An antibody Fv against a DUF559 domain-containing protein from Planctomycetota

The surface this antibody covers is made of one face of a helix, the loop that follows it, and a neighbouring glycine-proline turn flanked by strands. It offers nonpolar side chains and exposed backbone, with charged residues along the helix.

Target sequence: MQPRKHRIPPEKTAQARSLRRDAPFPERILWRRLRGGQMGGHRFRRQHVVGPYIADFFCPDASLVIELDGLSHEGCHEYDAVRSRYMEDCGLRVVRFSNDEVVQNVDDVVYRIGLEVGLPP

Starting Fv: VH: QVQLQQPGAELVKPGASVKLSCKASGYTFTYYPMNWVKQRPGQGLEWIGNIFPSIGLTNYNERFKSKATLTVDTSSSTAYMQLSSLTSDDSAVYYCARKDIYPAFPVYWGQGTLVTVSA VL: EIVMTQAAPSVPVTPGESVSISCRSSKSLLRSDGVNLLYWFLQRPGQSPQLLIYRASNRQSGVPDRFSGSGSGTAFTLRISRVEAEDVGVYYCLQTLEFPRTFGAGTKLELK

The two are predicted to dock like this:
Amino acid sequence: MQPRKHRIPPEKTAQARSLRRDAPFPERILWRRLRGGQMGGHRFRRQHVVGPYIADFFCPDASLVIELDGLSHEGCHEYDAVRSRYMEDCGLRVVRFSNDEVVQNVDDVVYRIGLEVGLPP
Amino acid sequence: QVQLQQPGAELVKPGASVKLSCKASGYTFTYYPMNWVKQRPGQGLEWIGNIFPSIGLTNYNERFKSKATLTVDTSSSTAYMQLSSLTSDDSAVYYCARKDIYPAFPVYWGQGTLVTVSA
Amino acid sequence: EIVMTQAAPSVPVTPGESVSISCRSSKSLLRSDGVNLLYWFLQRPGQSPQLLIYRASNRQSGVPDRFSGSGSGTAFTLRISRVEAEDVGVYYCLQTLEFPRTFGAGTKLELK
């Protein structure tokens, strides 16, 4: 029997992708790019209380909330709409990204957030 | 029961400042923006701005940016509006008002504070 | 800034009649989710304003069913059927689509 070429176990790849979709891992990926004023000096906060809700990311000086949409049950789109509407009624802008967008293309997500806080293209 | 309590009247001199209060009760103060509205005698309503107590976010009507400053004291559930450099044009009733959260939209108004600016 | 126009400054009405009050906006108030961000208030003499209609057509709890709102986009109507003495006051429309929030100039309803 010939030895098989060593490869990354499929279980580890699937586990990483699942964590990236369903768990706080995508939040950590994006936070690494937002923290410390990296977005042109704009300060972001994680898990910031906004009334009855907790925003995934909040930038006070831009009045901006960033929400990461995880996998969800029935009715999650309505909950997200109510949540976004509440925040907009309070004077905040809400921008949403999927967990897959963050995992697969964080540079594009960061670029689009930069535009939202007024960074040049 | 939601209540917004405002003092009935303030008499002030031209050039002075006044700080108007709106004490909220019957709800979670930090969950709702507090709006401020001006009404001159016999005239319509003007939106001044609002403040969201949870995060201190303010939105001002540009016409009032140099006139009004909105603050809150969350420990006393009280919203404040300071009016500076008062003139006779500032003589009006000033309301605080709270809008509910989507999807339900009850709106509660204070009774208003009559500000009279006279020499 | 969105300009709200209530063309009629006053409307005389006989008790028991129906009346309509118009409000126009300089920009569509129709949000992308199909909701019109238009509100109607009544201010009775000597009182604070009171919400009647939210999101163009929804009657606030406790408001009599003789009040109804209609319209979309830039043109809105408040209808009052079988007007009563307690309906006297000034009716304002308000947009909340954009900051600053803006009111119409008001329409005074007078019994006669």

All structures here are computer models, and all effects on binding are predictions drawn from them, not measurements. Binder residues carry HC or LC, for heavy or light chain, and are numbered sequentially along each chain; residues without a prefix are the target's. Each round edits the template, the best design so far.

At the outset, HC Tyr31 lies on the Gly51-Pro52 turn, while HC Pro33, HC Phe52 and HC Ile55 meet a nonpolar patch of Val50, Phe58, Tyr86, Cys90 and Leu92. HC Ile101 and HC Tyr102 rest on the helix, where LC Asp33 forms a salt bridge with Arg85.

Round 1 changes HC Ala104 to Phe, and the predicted grip on the target neither tightens nor loosens. Neither side chain at this CDR-H3 position makes a steady contact, so the ring apparently adds no useful surface. The template keeps alanine.

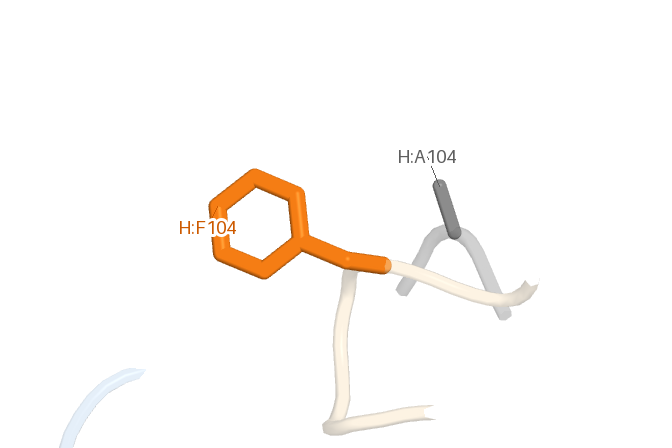
HC Ala104 to Phe, with no target residue near enough to draw; in the close-ups, old side chains are gray, new ones orange and target residues blue. Only one of the repeated predictions is pictured each time, with dashes for its possible hydrogen bonds; the text follows the consensus of the predictions, so the two can differ.

Round 2 changes HC Phe52 to Leu and HC Lys99 to Gln. Set against the template, the variant is superior in predicted binding, and both edits are carried forward. The CDR-H2 phenylalanine spans Val50, Tyr86 and Cys90, whereas leucine keeps only Cys90. Glutamine, like lysine, merely grazes Asp89. Meanwhile HC Leu57 and LC Phe99 come to rest on Cys90, and HC Asn59 hydrogen-bonds to its backbone. The smaller side chain may let its neighbours settle closer, though the two edits cannot be credited separately.

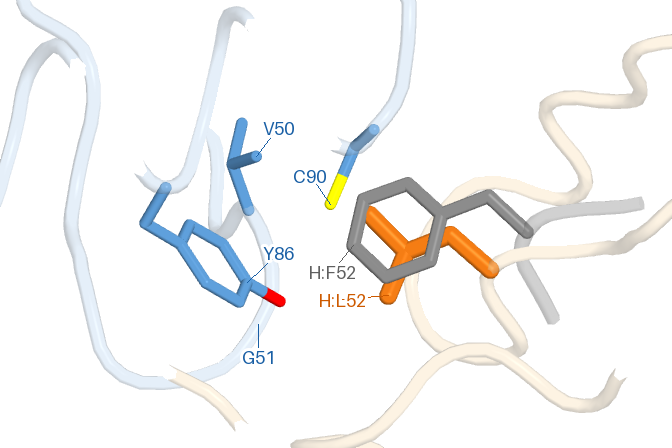
HC Phe52 to Leu, with Val50, Gly51, Tyr86 and Cys90.

Round 3 changes HC Asn59 to His and LC Phe99 to Leu, a pair predicted to be very harmful to binding. In the template, the asparagine bonds to the Cys90 backbone and the CDR-L3 ring covers Asp89, Cys90 and Gly91. The variant cannot be placed reliably on the target, so its contacts are unknown. Either edit could disturb the fit around the end of the helix, and both are dropped.

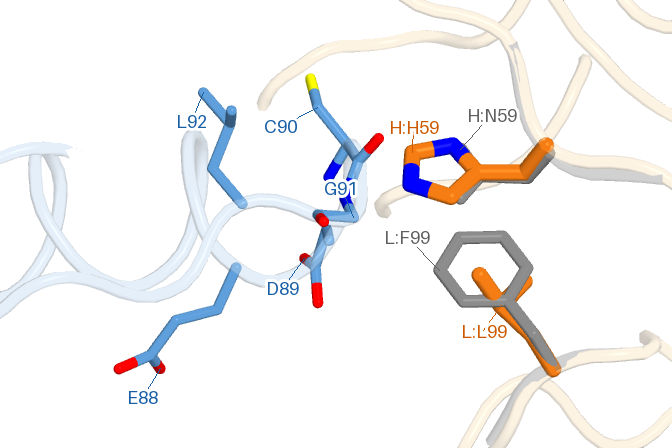
HC Asn59 to His and LC Phe99 to Leu, laid onto the template's pose beside Asp89, Cys90 and Gly91.

Round 4 changes HC Thr30 to Ser and HC Ser54 to Asn. Relative to the template, the variant is expected to bind far worse and is discarded. HC position 30 still only brushes Gly51, and HC position 54 still hydrogen-bonds to the Gly51 backbone. The contacts do not explain the loss.

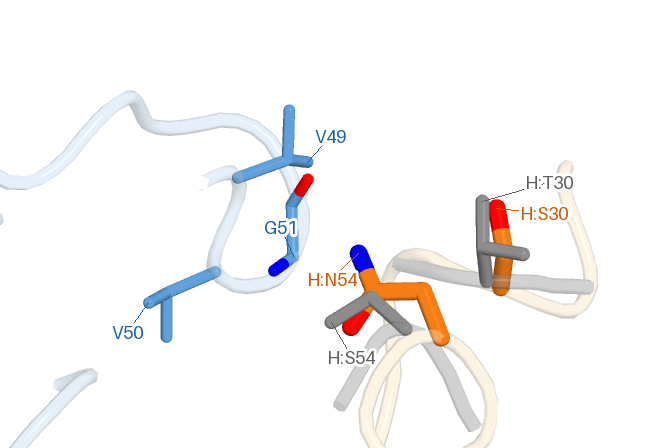
HC Ser54 to Asn and HC Thr30 to Ser, with Val49, Val50 and Gly51.

Round 5 changes HC Pro33 to Ala, which improves predicted binding and joins the template. Proline packs against Cys90; alanine gives up that contact, as does HC Leu57, but makes a backbone hydrogen bond to Tyr86. Proline has no amide hydrogen to donate, so freeing this stretch of CDR-H1 backbone plausibly outweighs the lost packing.

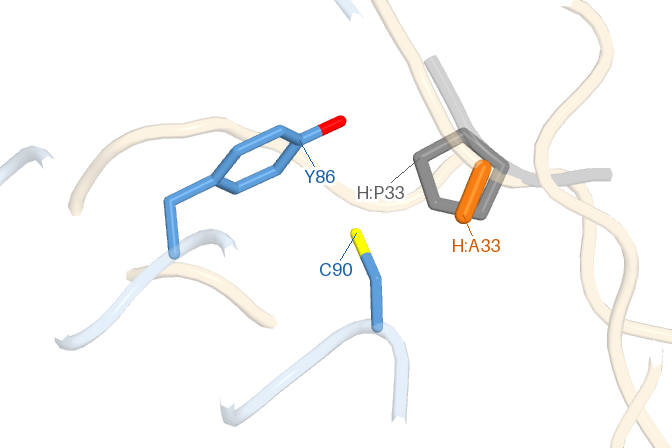
HC Pro33 to Ala, with Tyr86 and Cys90.

Round 6 changes HC Tyr31 to Phe, and the modelled grip is about the same. Either ring lies on Gly51 and Pro52, and the hydrogen bond to Tyr86 survives because it comes from the binder's backbone. The hydroxyl seems dispensable, but the template retains tyrosine.

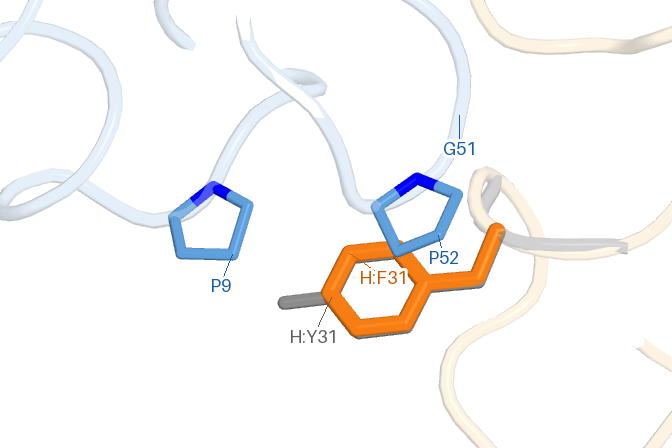
HC Tyr31 to Phe, with the old binder laid onto the new pose beside Pro9, Gly51 and Pro52.

Round 7 changes HC Tyr31 to Ile. Compared with the template, its computed binding is inferior, and it is set aside. Isoleucine keeps Pro52 and the backbone bond to Tyr86 but loses Gly51. A branched side chain probably covers this turn less well than a flat ring, which can lie close against a glycine.

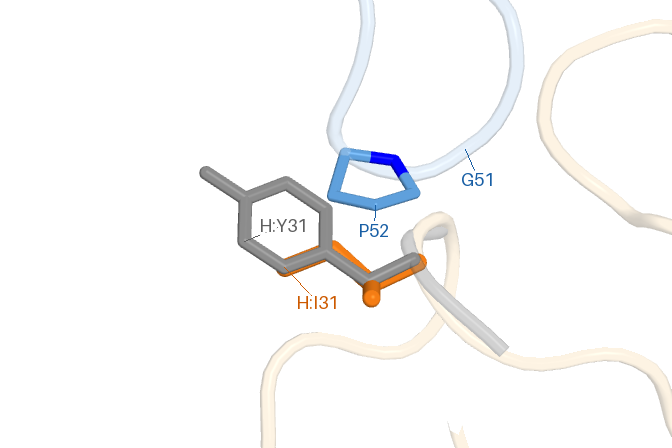
HC Tyr31 to Ile, with Gly51 and Pro52.

Round 8 changes HC Leu52 to Arg, an edit predicted to do great harm to binding. Leucine sits against Cys90, whereas the arginine variant yields no dependable pose. A long, charged side chain is presumably hard to bury in this nonpolar patch, and leucine stays.

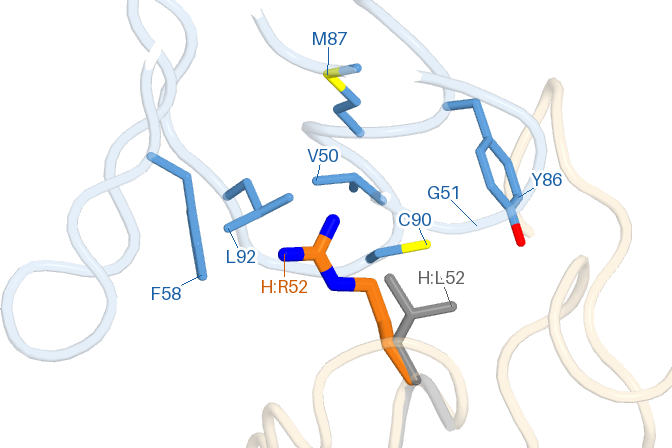
HC Leu52 to Arg, laid onto the template's pose among Val50, Phe58, Tyr86, Cys90 and Leu92.

Round 9 changes HC Thr28 to Ile, HC Tyr102 to Glu and HC Pro106 to Leu. The variant is expected to bind better than the template and replaces it. None of the old residues has a steady contact at this stage. HC Ile28 now packs against Pro9, and HC Glu102 rests on Val82 and forms a salt bridge with Arg85, while HC Leu106 makes no lasting contact. LC Phe99 also gains packing on Asp89. The new contacts seem to outweigh the like charges that now lie close, HC Glu102 by Glu78 and LC Arg55 by Arg85, but no single edit can claim the gain.

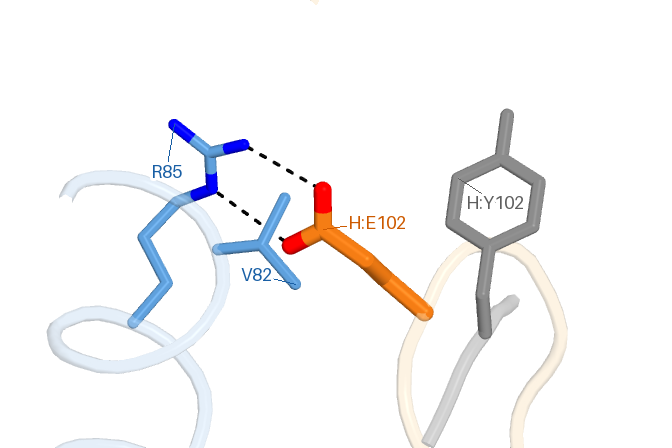
HC Tyr102 to Glu, with the old binder laid onto the new pose beside Val82 and Arg85.

Round 10 changes HC Tyr31 to Ile and HC Ile101 to Tyr, which greatly weakens predicted binding. HC position 31 loses Gly51 and also Pro9, which its tyrosine now reaches. HC Tyr101 adds Pro52 to the existing contact with Tyr86, but the bond from HC Ala33 to Tyr86 disappears. HC Thr30 leaves Arg7, and HC Glu102 slips from Val82 onto Arg85, near the like-charged Asp89. The larger ring may compound the cost seen in round 7 by crowding Tyr86. Neither edit is kept.

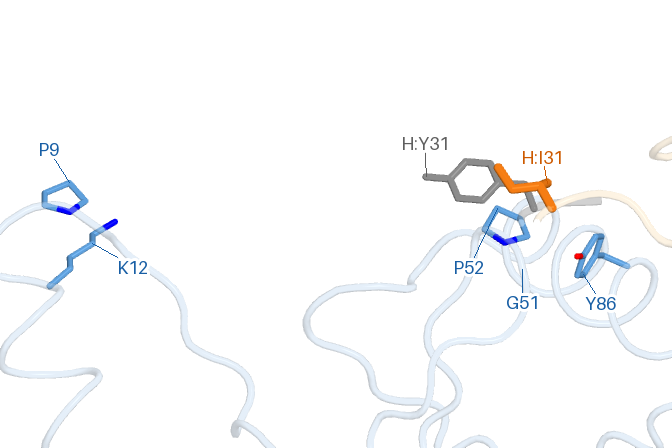
HC Tyr31 to Ile, with Pro9, Gly51, Pro52 and Tyr86.

Round 11 changes HC Tyr31 to Trp, and the predicted grip is essentially unchanged. Tryptophan holds Gly51, Pro52 and the backbone bond to Tyr86, although it misses Pro9 and HC Thr30 loses Arg7. The turn appears to accept aromatic rings of different sizes, and the template stands.

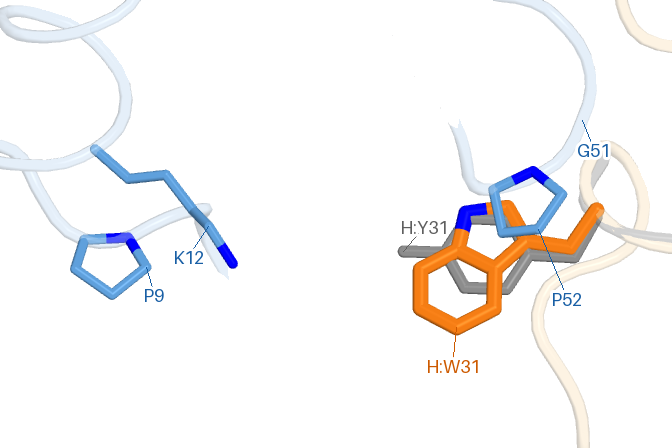
HC Tyr31 to Trp, with Pro9, Lys12, Gly51 and Pro52.

Round 12 changes HC Tyr31 to Asn and LC Arg31 to Phe. Set against the template, the pair is inferior in modelled binding and is rejected. Asparagine keeps the turn and the bond to Tyr86 but not Pro9. The CDR-L1 arginine packs against Arg85 despite their like charges, whereas phenylalanine only skims Arg85 and Glu88. Thinner packing at either site may outweigh both the relief of repulsion and a new contact between HC Gln99 and Asp89.

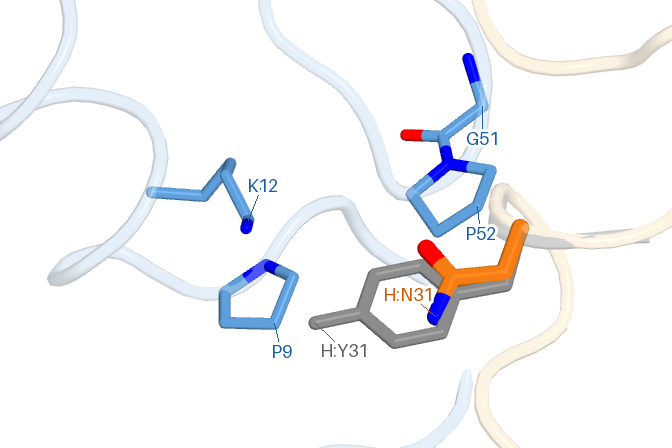
HC Tyr31 to Asn, with Pro9, Lys12, Gly51 and Pro52.

Round 13 changes HC Thr30 to Ser and HC Ile101 to Thr. For binding, the pair is predicted to be very harmful, and it is not adopted. Serine stays on Ile8 and trades packing on Arg7 for a hydrogen bond to its backbone. HC Thr101 still touches Tyr86, but HC Glu102 loses Val82. Both edits remove nonpolar surface, which may matter. HC Ser30 also features in round 4, but is never tested alone.

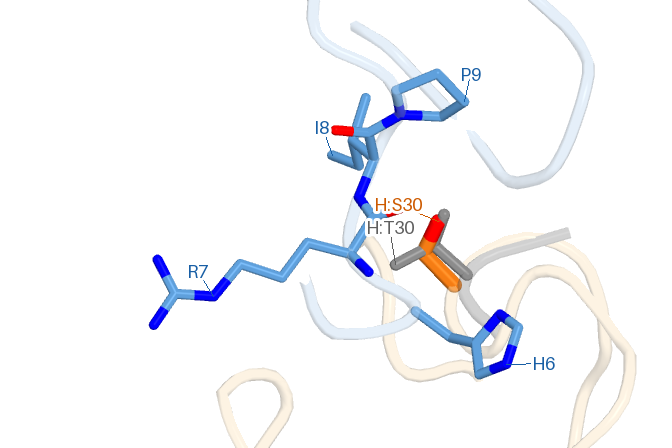
HC Thr30 to Ser, with His6, Arg7, Ile8 and Pro9.

Round 14 changes HC Ser54 to Pro. Relative to the template, the variant is expected to bind worse, so serine remains. Proline cannot donate the hydrogen bond to the Gly51 backbone and makes no steady contact. The binder shifts: HC Ile55 leaves Val50 and Leu92, and HC Thr30 leaves Arg7. A new bond from HC Asn50 to the Asp89 backbone apparently does not compensate.

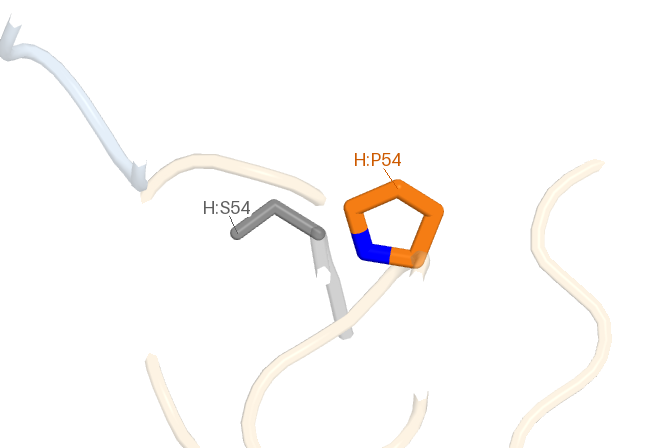
HC Ser54 to Pro, with the old binder laid onto the new pose and no target residue near enough to draw.

Round 15 changes HC Tyr31 to Phe, HC Leu52 to Phe and HC Ile101 to Leu, which sharply weakens computed binding. HC Phe52 spreads beyond Cys90 to Val50, Gly51 and Tyr86, and HC Leu101 stays on Tyr86. However, HC Phe31 misses Pro9, HC Thr30 loses Arg7, HC Glu102 loses Val82 and LC Phe99 loses Asp89. Since HC Phe31 is neutral in round 6, suspicion falls on the other two edits, which may prop the surfaces apart. All three are dropped.

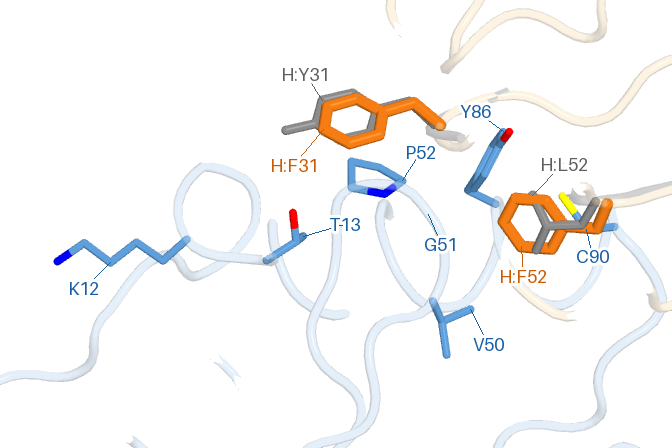
HC Tyr31 to Phe and HC Leu52 to Phe, with Val50, Gly51, Pro52, Tyr86 and Cys90.

Round 16 changes HC Asn59 to Thr, and the predicted grip is neither tighter nor looser. Threonine gives up the hydrogen bond to the Cys90 backbone and only grazes Cys90 and Gly91, while HC Thr30 loses Arg7. That bond therefore seems inessential, though the template keeps asparagine.

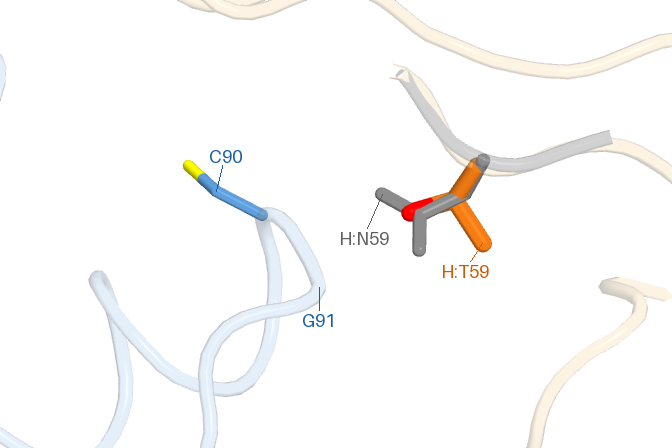
HC Asn59 to Thr, with Cys90 and Gly91.

The best design overall is the template from round 9, carrying HC Ile28, Ala33, Leu52, Gln99, Glu102 and Leu106 with an unchanged light chain. It is predicted to bind far better than the starting Fv, through a confidently modelled interface.

Final Fv: VH: QVQLQQPGAELVKPGASVKLSCKASGYIFTYYAMNWVKQRPGQGLEWIGNILPSIGLTNYNERFKSKATLTVDTSSSTAYMQLSSLTSDDSAVYYCARQDIEPAFLVYWGQGTLVTVSA VL: EIVMTQAAPSVPVTPGESVSISCRSSKSLLRSDGVNLLYWFLQRPGQSPQLLIYRASNRQSGVPDRFSGSGSGTAFTLRISRVEAEDVGVYYCLQTLEFPRTFGAGTKLELK

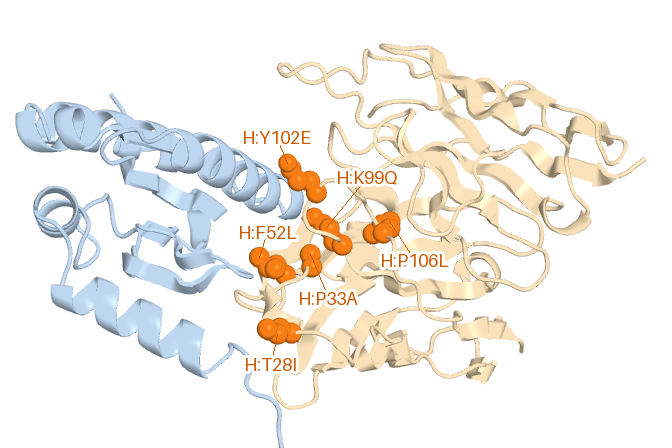
The whole final complex, with the target pale blue, the binder pale orange and side chains that differ from the start as orange spheres.

On this target, the predictions favor an aromatic ring at HC 31 over Gly51 and Pro52, alanine at HC 33 with its backbone free to bond to Tyr86, and serine at HC 54 for the Gly51 backbone. The nonpolar patch appears to suit moderate aliphatic side chains: leucine at HC 52 and isoleucine at HC 55 and HC 101. Arg85 is met by the acids HC Glu102 and LC Asp33, while Asp89 is held by HC Gln99, LC Phe99 and a salt bridge from LC Arg101. HC Ile28 and HC Thr30 extend the interface over Arg7, Ile8 and Pro9. Several of these preferences rest on combined edits or on contacts alone.

The predictions argue against arginine at HC 52, proline at HC 33 or HC 54, and isoleucine at HC 31. Replacing HC Thr30, HC Ile101 or LC Phe99 calls for caution, since every combination that does so is predicted to bind far worse. They favor side chains that let their neighbours seat well over larger ones that simply touch more of the target.